# Helical minibinder variants against the phage SPbeta 5'(3')-deoxyribonucleotidase

The binder covers a surface of helix and adjoining loops on the 5'(3')-deoxyribonucleotidase of Bacillus phage SPbeta, where acidic side chains lie beside aromatic and small polar ones. All structures and binding outcomes here are computed, and none has been measured.

Target sequence: MKKVIAIDMDQVLADLLSDWVAYINTYDDPFLKEKDILCWDIKKYTNTNNNVYRHLDYDLFRNLNVIEGSQRVTKELMKKYEVYVVTTATNHPDSLKAKLEWLTEYFPFIPHSNVVLCGNKNIIKADIMIDDGIHNLESFEGMKILFDAPHNRNENRFIRVMNWEEIERKLL

Starting binder, 68 residues: SIDDELDDLAEEIVRLMKQLLAKGEEAKLKQAFKQYKEIRKRRKGAPKEDIRREFEELIREIEELINQ

At the start, the binder's first helix lies against target Asn25, Thr26, Tyr27, Asp29, Phe31 and Lys33. Its second helix runs from target Tyr27 past Tyr23 and Asp19 toward Asp15, and reaches the loop holding Asn63 and Asn65. Each variant is made from, and compared with, the current lead, meaning the best design so far.

## K18R

Binder Lys18, in the first helix, becomes arginine. The lysine hydrogen-bonds to the backbone of target Asn25, rests against Thr26 and forms a salt bridge with Asp29.

Predicted affinity is higher, and the variant becomes the current lead. Arg18 gives up the salt bridge but bonds to the backbone of target Asn25 and Thr26 and touches Pro30. Its broad guanidinium group probably suits a run of backbone carbonyls better than lysine's amine does.

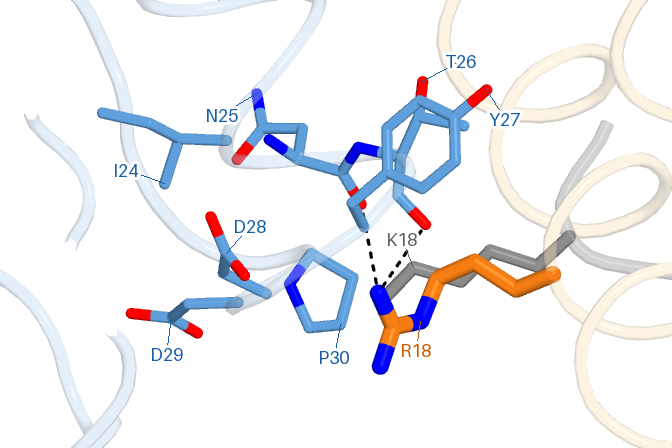
K18R beside target residues Ile24 to Pro30, with the old side chain gray, the new one orange and the target's residues blue. Throughout, dashed lines are the polar contacts of just the one model drawn; the text counts only contacts that most of the models share.

## K30F

Phenylalanine replaces binder Lys30, a second-helix residue with no stable contact to the target.

The calculation strongly disfavors this variant, and it is dropped. No reliable bound arrangement emerges, and the contacts do not explain why.

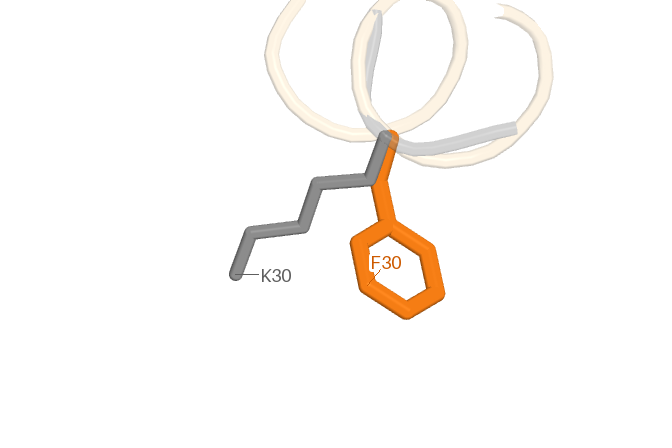
K30F, with the old binder laid onto the new pose and no target residue near enough to draw.

## R18F + K41N

Binder Arg18, which bonds to the backbone of target Asn25 and Thr26, becomes phenylalanine. Binder Lys41, which leans on target Asn65 from the second helix, becomes asparagine.

Predicted binding is greatly reduced, so the current lead stays. The binder can no longer be placed with confidence. Phenylalanine cannot supply arginine's hydrogen bonds, and both replacements remove positive charge facing an acidic surface, so either could be responsible.

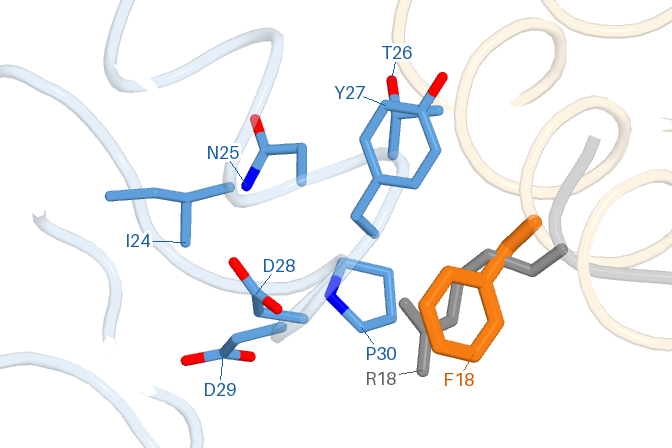
R18F beside target residues Ile24 to Pro30.

## F33V

Valine replaces binder Phe33, whose ring projects from the second helix onto target Ala22, Tyr23 and Thr26.

This is predicted to weaken binding and is not kept. Val33 reaches only target Tyr23, which suggests that in this design the shorter side chain leaves useful surface uncovered.

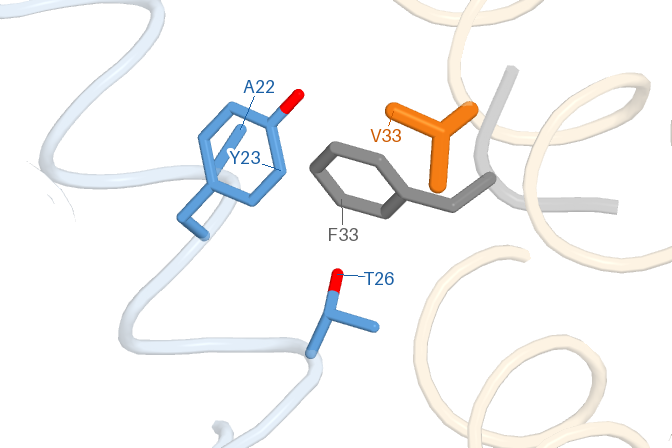
F33V with target Ala22, Tyr23 and Thr26.

## L29F + F33R

In the binder's second helix, Leu29 becomes phenylalanine and Phe33 becomes arginine. The leucine sits against target Tyr27, and the old ring covers Ala22, Tyr23 and Thr26.

Predicted affinity is much higher, and both replacements join Arg18 in the current lead. Phe29 lies on target Thr26, while Arg33 only grazes Tyr23 and Tyr27. Binder Glu11 and Val14 regain contacts with target Phe31 that were lost with K18R. The new ring may take over the covering of Thr26 and let the first helix settle, but neither replacement can be credited alone.

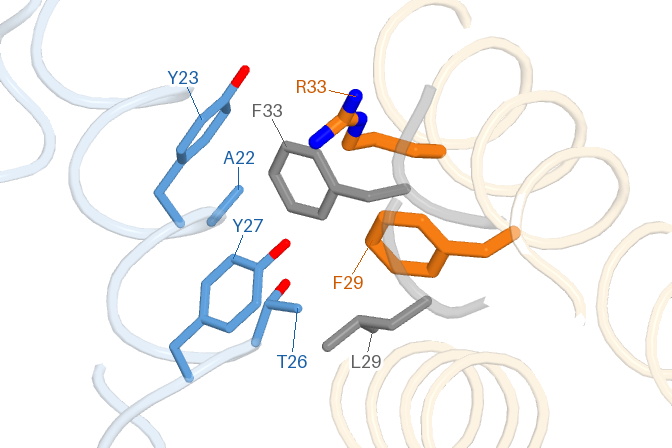
L29F + F33R with target Ala22, Tyr23, Thr26 and Tyr27.

## A10M + K37N

Binder Ala10, in the first helix and just within reach of target Phe31, becomes methionine. Asparagine replaces binder Lys37, in the second helix, which pairs with target Asp19 and hydrogen-bonds to Asn63 and Asn65.

Predicted binding is slightly improved, making this the current lead. Met10 rests on target Phe31, whereas Asn37 merely brushes Tyr23. Binder Arg18, Phe29 and Arg33 all engage target Tyr27, and binder Lys41 now holds the contacts that Lys37 had. That handover may explain why the lysine can be spared.

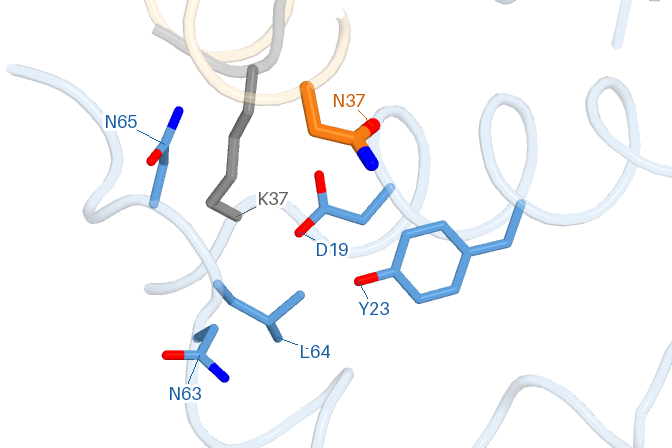
K37N with target Asp19, Tyr23, Asn63, Leu64 and Asn65.

## M10Q

Glutamine replaces binder Met10, which lies against target Phe31.

Predicted binding is essentially unchanged, and methionine stays. Gln10 hardly reaches the ring, while binder Val14 and Leu21 pick up target Thr26 and Tyr27 respectively. Close packing from position 10 appears dispensable, or easily compensated.

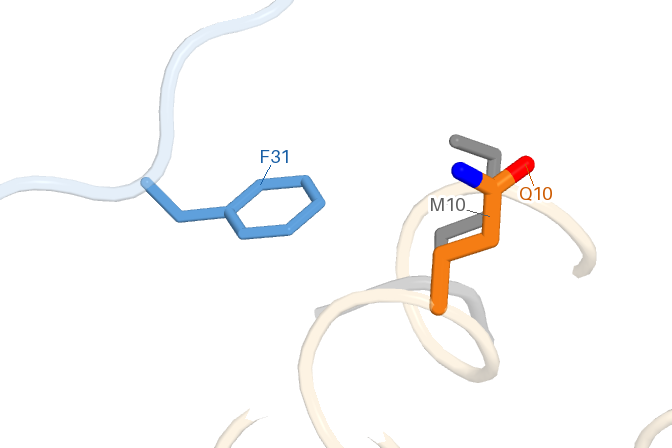
M10Q beside target Phe31.

## V14S + R33S

Serine replaces both binder Val14, which touches target Phe31 from the first helix, and binder Arg33, which hydrogen-bonds to target Tyr27.

The calculation has no clear preference, so the current lead stands. Ser14 still meets target Phe31, but Ser33 makes no lasting contact. Binder Arg18 loses its bonds to the backbone of target Asn25 and Thr26, while binder Leu21 gains target Tyr27 and binder Arg40 bonds to target Ser18. The gains may offset the losses, and Arg33 seems inessential.

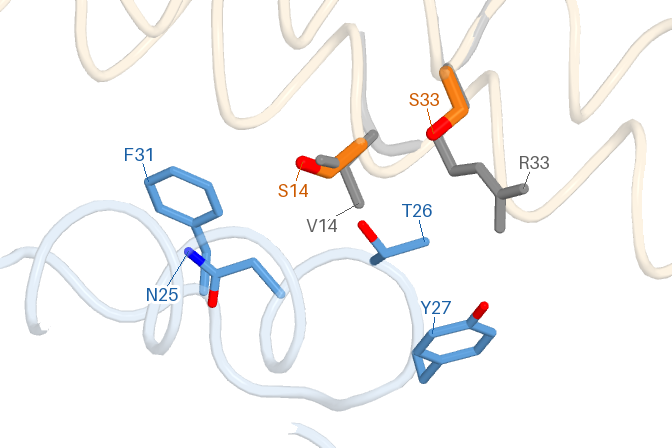
V14S + R33S with target Asn25, Thr26, Tyr27 and Phe31.

## K41N

Binder Lys41 becomes asparagine, this time alone. In the current lead it forms a salt bridge with target Asp19, bonds to the backbone of Asn63, and meets Asn65 through packing and a backbone hydrogen bond.

Predicted affinity is far lower, and the lysine is retained. Asn41 still touches and bonds to target Asn65 but loses Asp19 and Asn63. A short, neutral side chain probably cannot tie the acid and the loop together as lysine does.

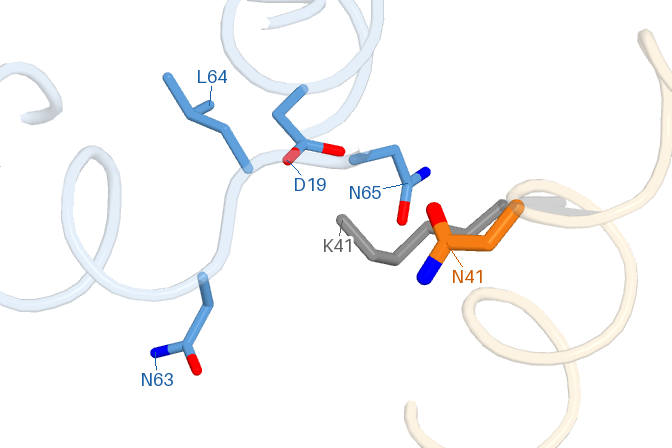
K41N with target Asp19, Asn63, Leu64 and Asn65.

## D4Q

Near the start of the first helix, glutamine replaces binder Asp4, which only skims target Lys35.

Predicted affinity stays about level, and the replacement is not adopted. Gln4 gains a hydrogen bond to target Lys33. At the rim of an interface such a bond competes with water, so it likely adds little.

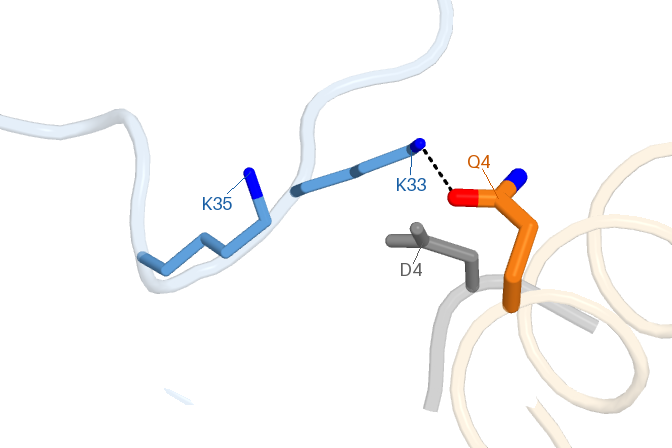
D4Q with target Lys33 and Lys35.

## F29Q

Binder Phe29, which covers target Thr26 and Tyr27, becomes glutamine.

The variant is disfavored by the calculation and set aside. Gln29 scarcely meets target Thr26, and binder Arg18 and Arg33 also lose hold of target Tyr27. The phenyl ring may therefore both bury surface and steady its neighbors' contacts.

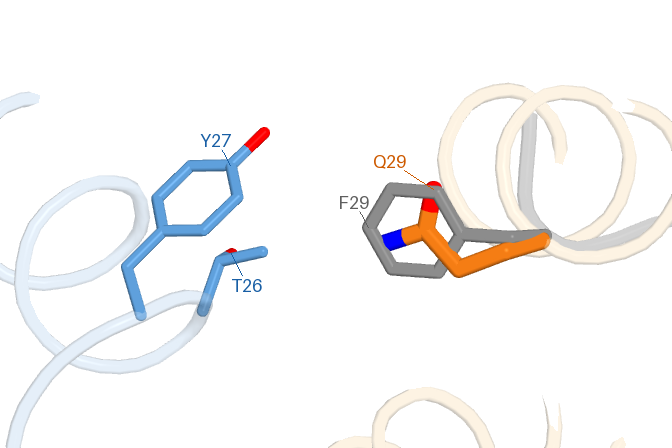
F29Q with target Thr26 and Tyr27.

## F29T + K41F

Threonine replaces binder Phe29, the partner of target Thr26 and Tyr27. Phenylalanine replaces binder Lys41, the partner of target Asp19, Asn63 and Asn65.

The pair is predicted to weaken binding severely and is discarded. The model finds no dependable way to seat the binder. Losing either original side chain was unfavorable alone, so both losses plausibly contribute.

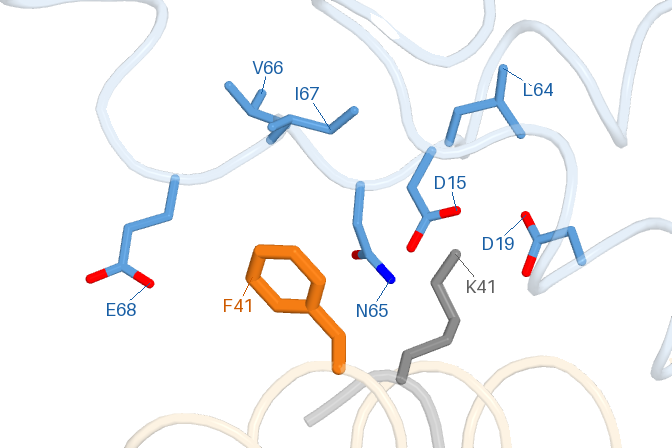
K41F with target Asp15, Asp19 and Leu64 to Glu68.

## V14Y + K44A

Binder Val14, in contact with target Phe31, becomes tyrosine. Binder Lys44, which forms salt bridges from the second helix to target Asp15 and Glu34, becomes alanine.

Predicted binding is sharply reduced, and neither replacement is carried forward. Tyr14 spreads over target Asn25, Thr26 and Phe31, but Ala44 has no stable partner, and binder Arg18 and Phe29 lose target Tyr27. Lost charge pairing, crowding by the tyrosine, or both could be the cause.

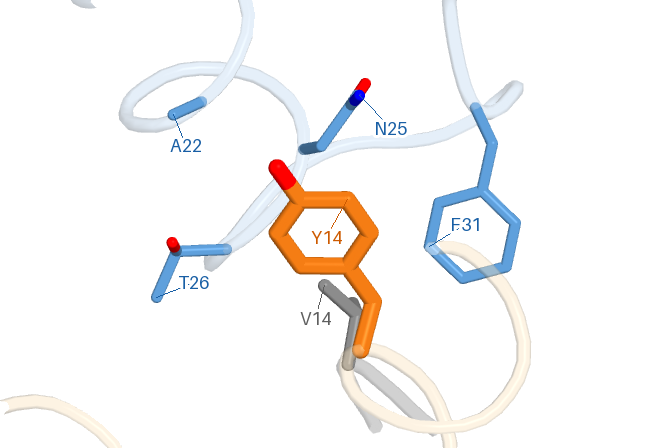
V14Y with target Ala22, Asn25, Thr26 and Phe31.

## V14L + F29L

Leucine replaces both binder Val14, beside target Phe31, and binder Phe29, against target Thr26 and Tyr27.

The current lead stays, because the variant's predicted affinity is much lower. Leu14 adds contact with target Asn25, but Leu29 makes only glancing contact, and distant binder Lys44 loses its salt bridges. More bulk at position 14 combined with less at 29 may tilt the binder.

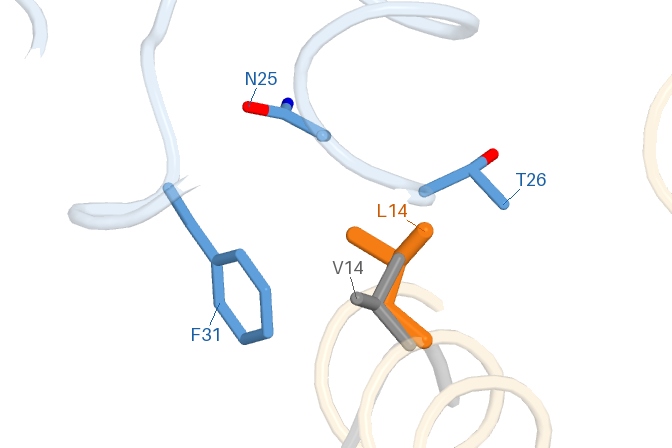
V14L with target Asn25, Thr26 and Phe31.

## R18N + K41T

Asparagine replaces binder Arg18, which now bonds to the backbone of target Asn25, Thr26 and Asp28, touches Tyr27 and pairs with Asp29. Threonine replaces binder Lys41, the link to target Asp19, Asn63 and Asn65.

This variant is heavily disfavored by the calculation and goes no further. No trustworthy complex is obtained, probably because short, neutral side chains lack the reach and charge of the originals. Their separate shares are unknown.

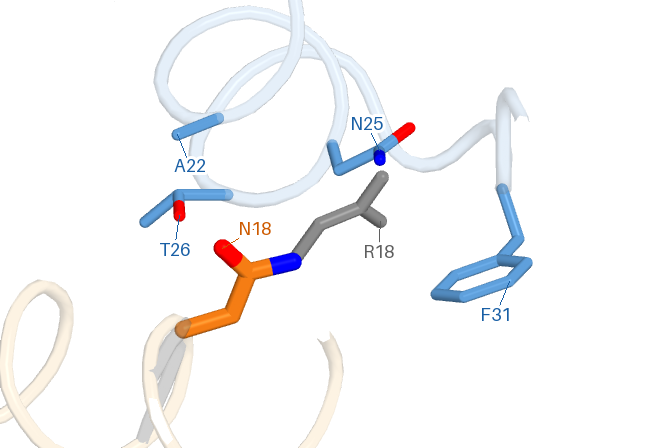
R18N with target Ala22, Asn25, Thr26 and Phe31, the old binder laid onto the new pose.

## E11M + V14S

In the binder's first helix, Glu11 becomes methionine and Val14 becomes serine. Both original residues lie against target Phe31.

Predicted binding is about the same, leaving the current lead in place. Met11 keeps the Phe31 contact, while Ser14 lightly touches target Asn25, Thr26 and Phe31. Binder Arg18 again trades backbone bonds for packing against target Thr26. The target's Phe31 seems to accept varied neighbors.

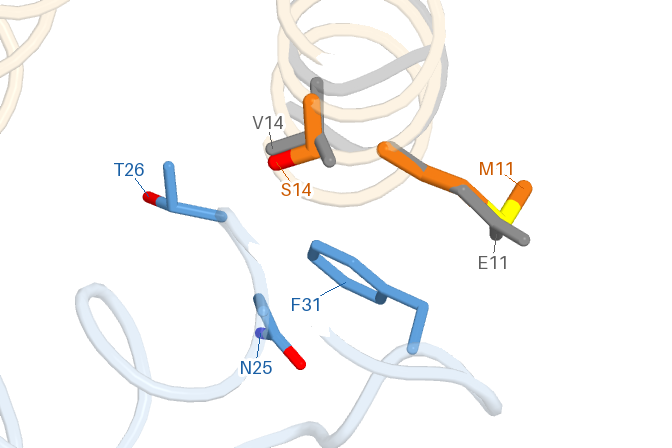
E11M + V14S with target Asn25, Thr26 and Phe31.

## Final design: A10M + K18R + L29F + F33R + K37N

The best design overall is the lead established by A10M + K37N. Its predicted affinity is far higher than the starting binder's, and its interface is modelled with confidence.

Final sequence: SIDDELDDLMEEIVRLMRQLLAKGEEAKFKQARKQYNEIRKRRKGAPKEDIRREFEELIREIEELINQ

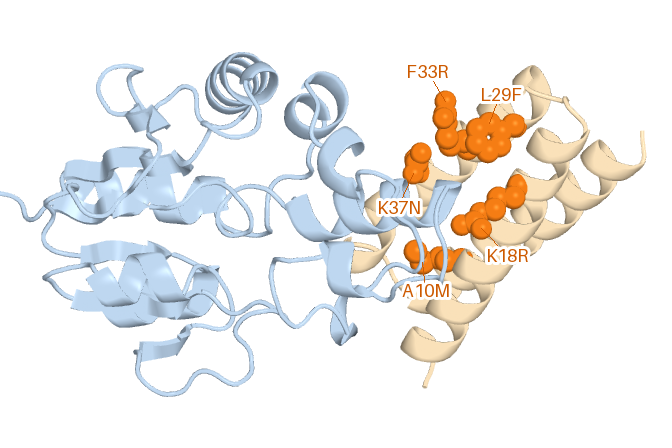
The whole final complex, with the target pale blue, the binder pale orange and the side chains that differ from the start as orange spheres.

## What this target wants from a binder

The predictions favor long, positively charged side chains facing the target's acids and exposed backbone. The clearest case is binder Lys41, linking target Asp19 to the loop at Asn63 and Asn65. Binder Arg18 is preferred to lysine along target Asn25 to Asp29, although some of its hydrogen bonds can be traded away. Binder Arg40 pairs with target Asp19, and binder Lys44 with target Asp15 and Glu34, but neither is tested alone.

The calculation also favors an aromatic ring at binder position 29, over target Thr26 and Tyr27. With that ring present, position 33 appears permissive. Binder positions 10, 11 and 14 surround target Phe31 and tolerate both polar and nonpolar residues, with valine or serine accepted at 14.

The predictions argue against short, neutral residues at binder position 41, removing the ring at 29, and phenylalanine at 30. Phenylalanine or asparagine at 18, larger residues at 14 and alanine at 44 also look unfavorable, though that evidence comes only from paired replacements.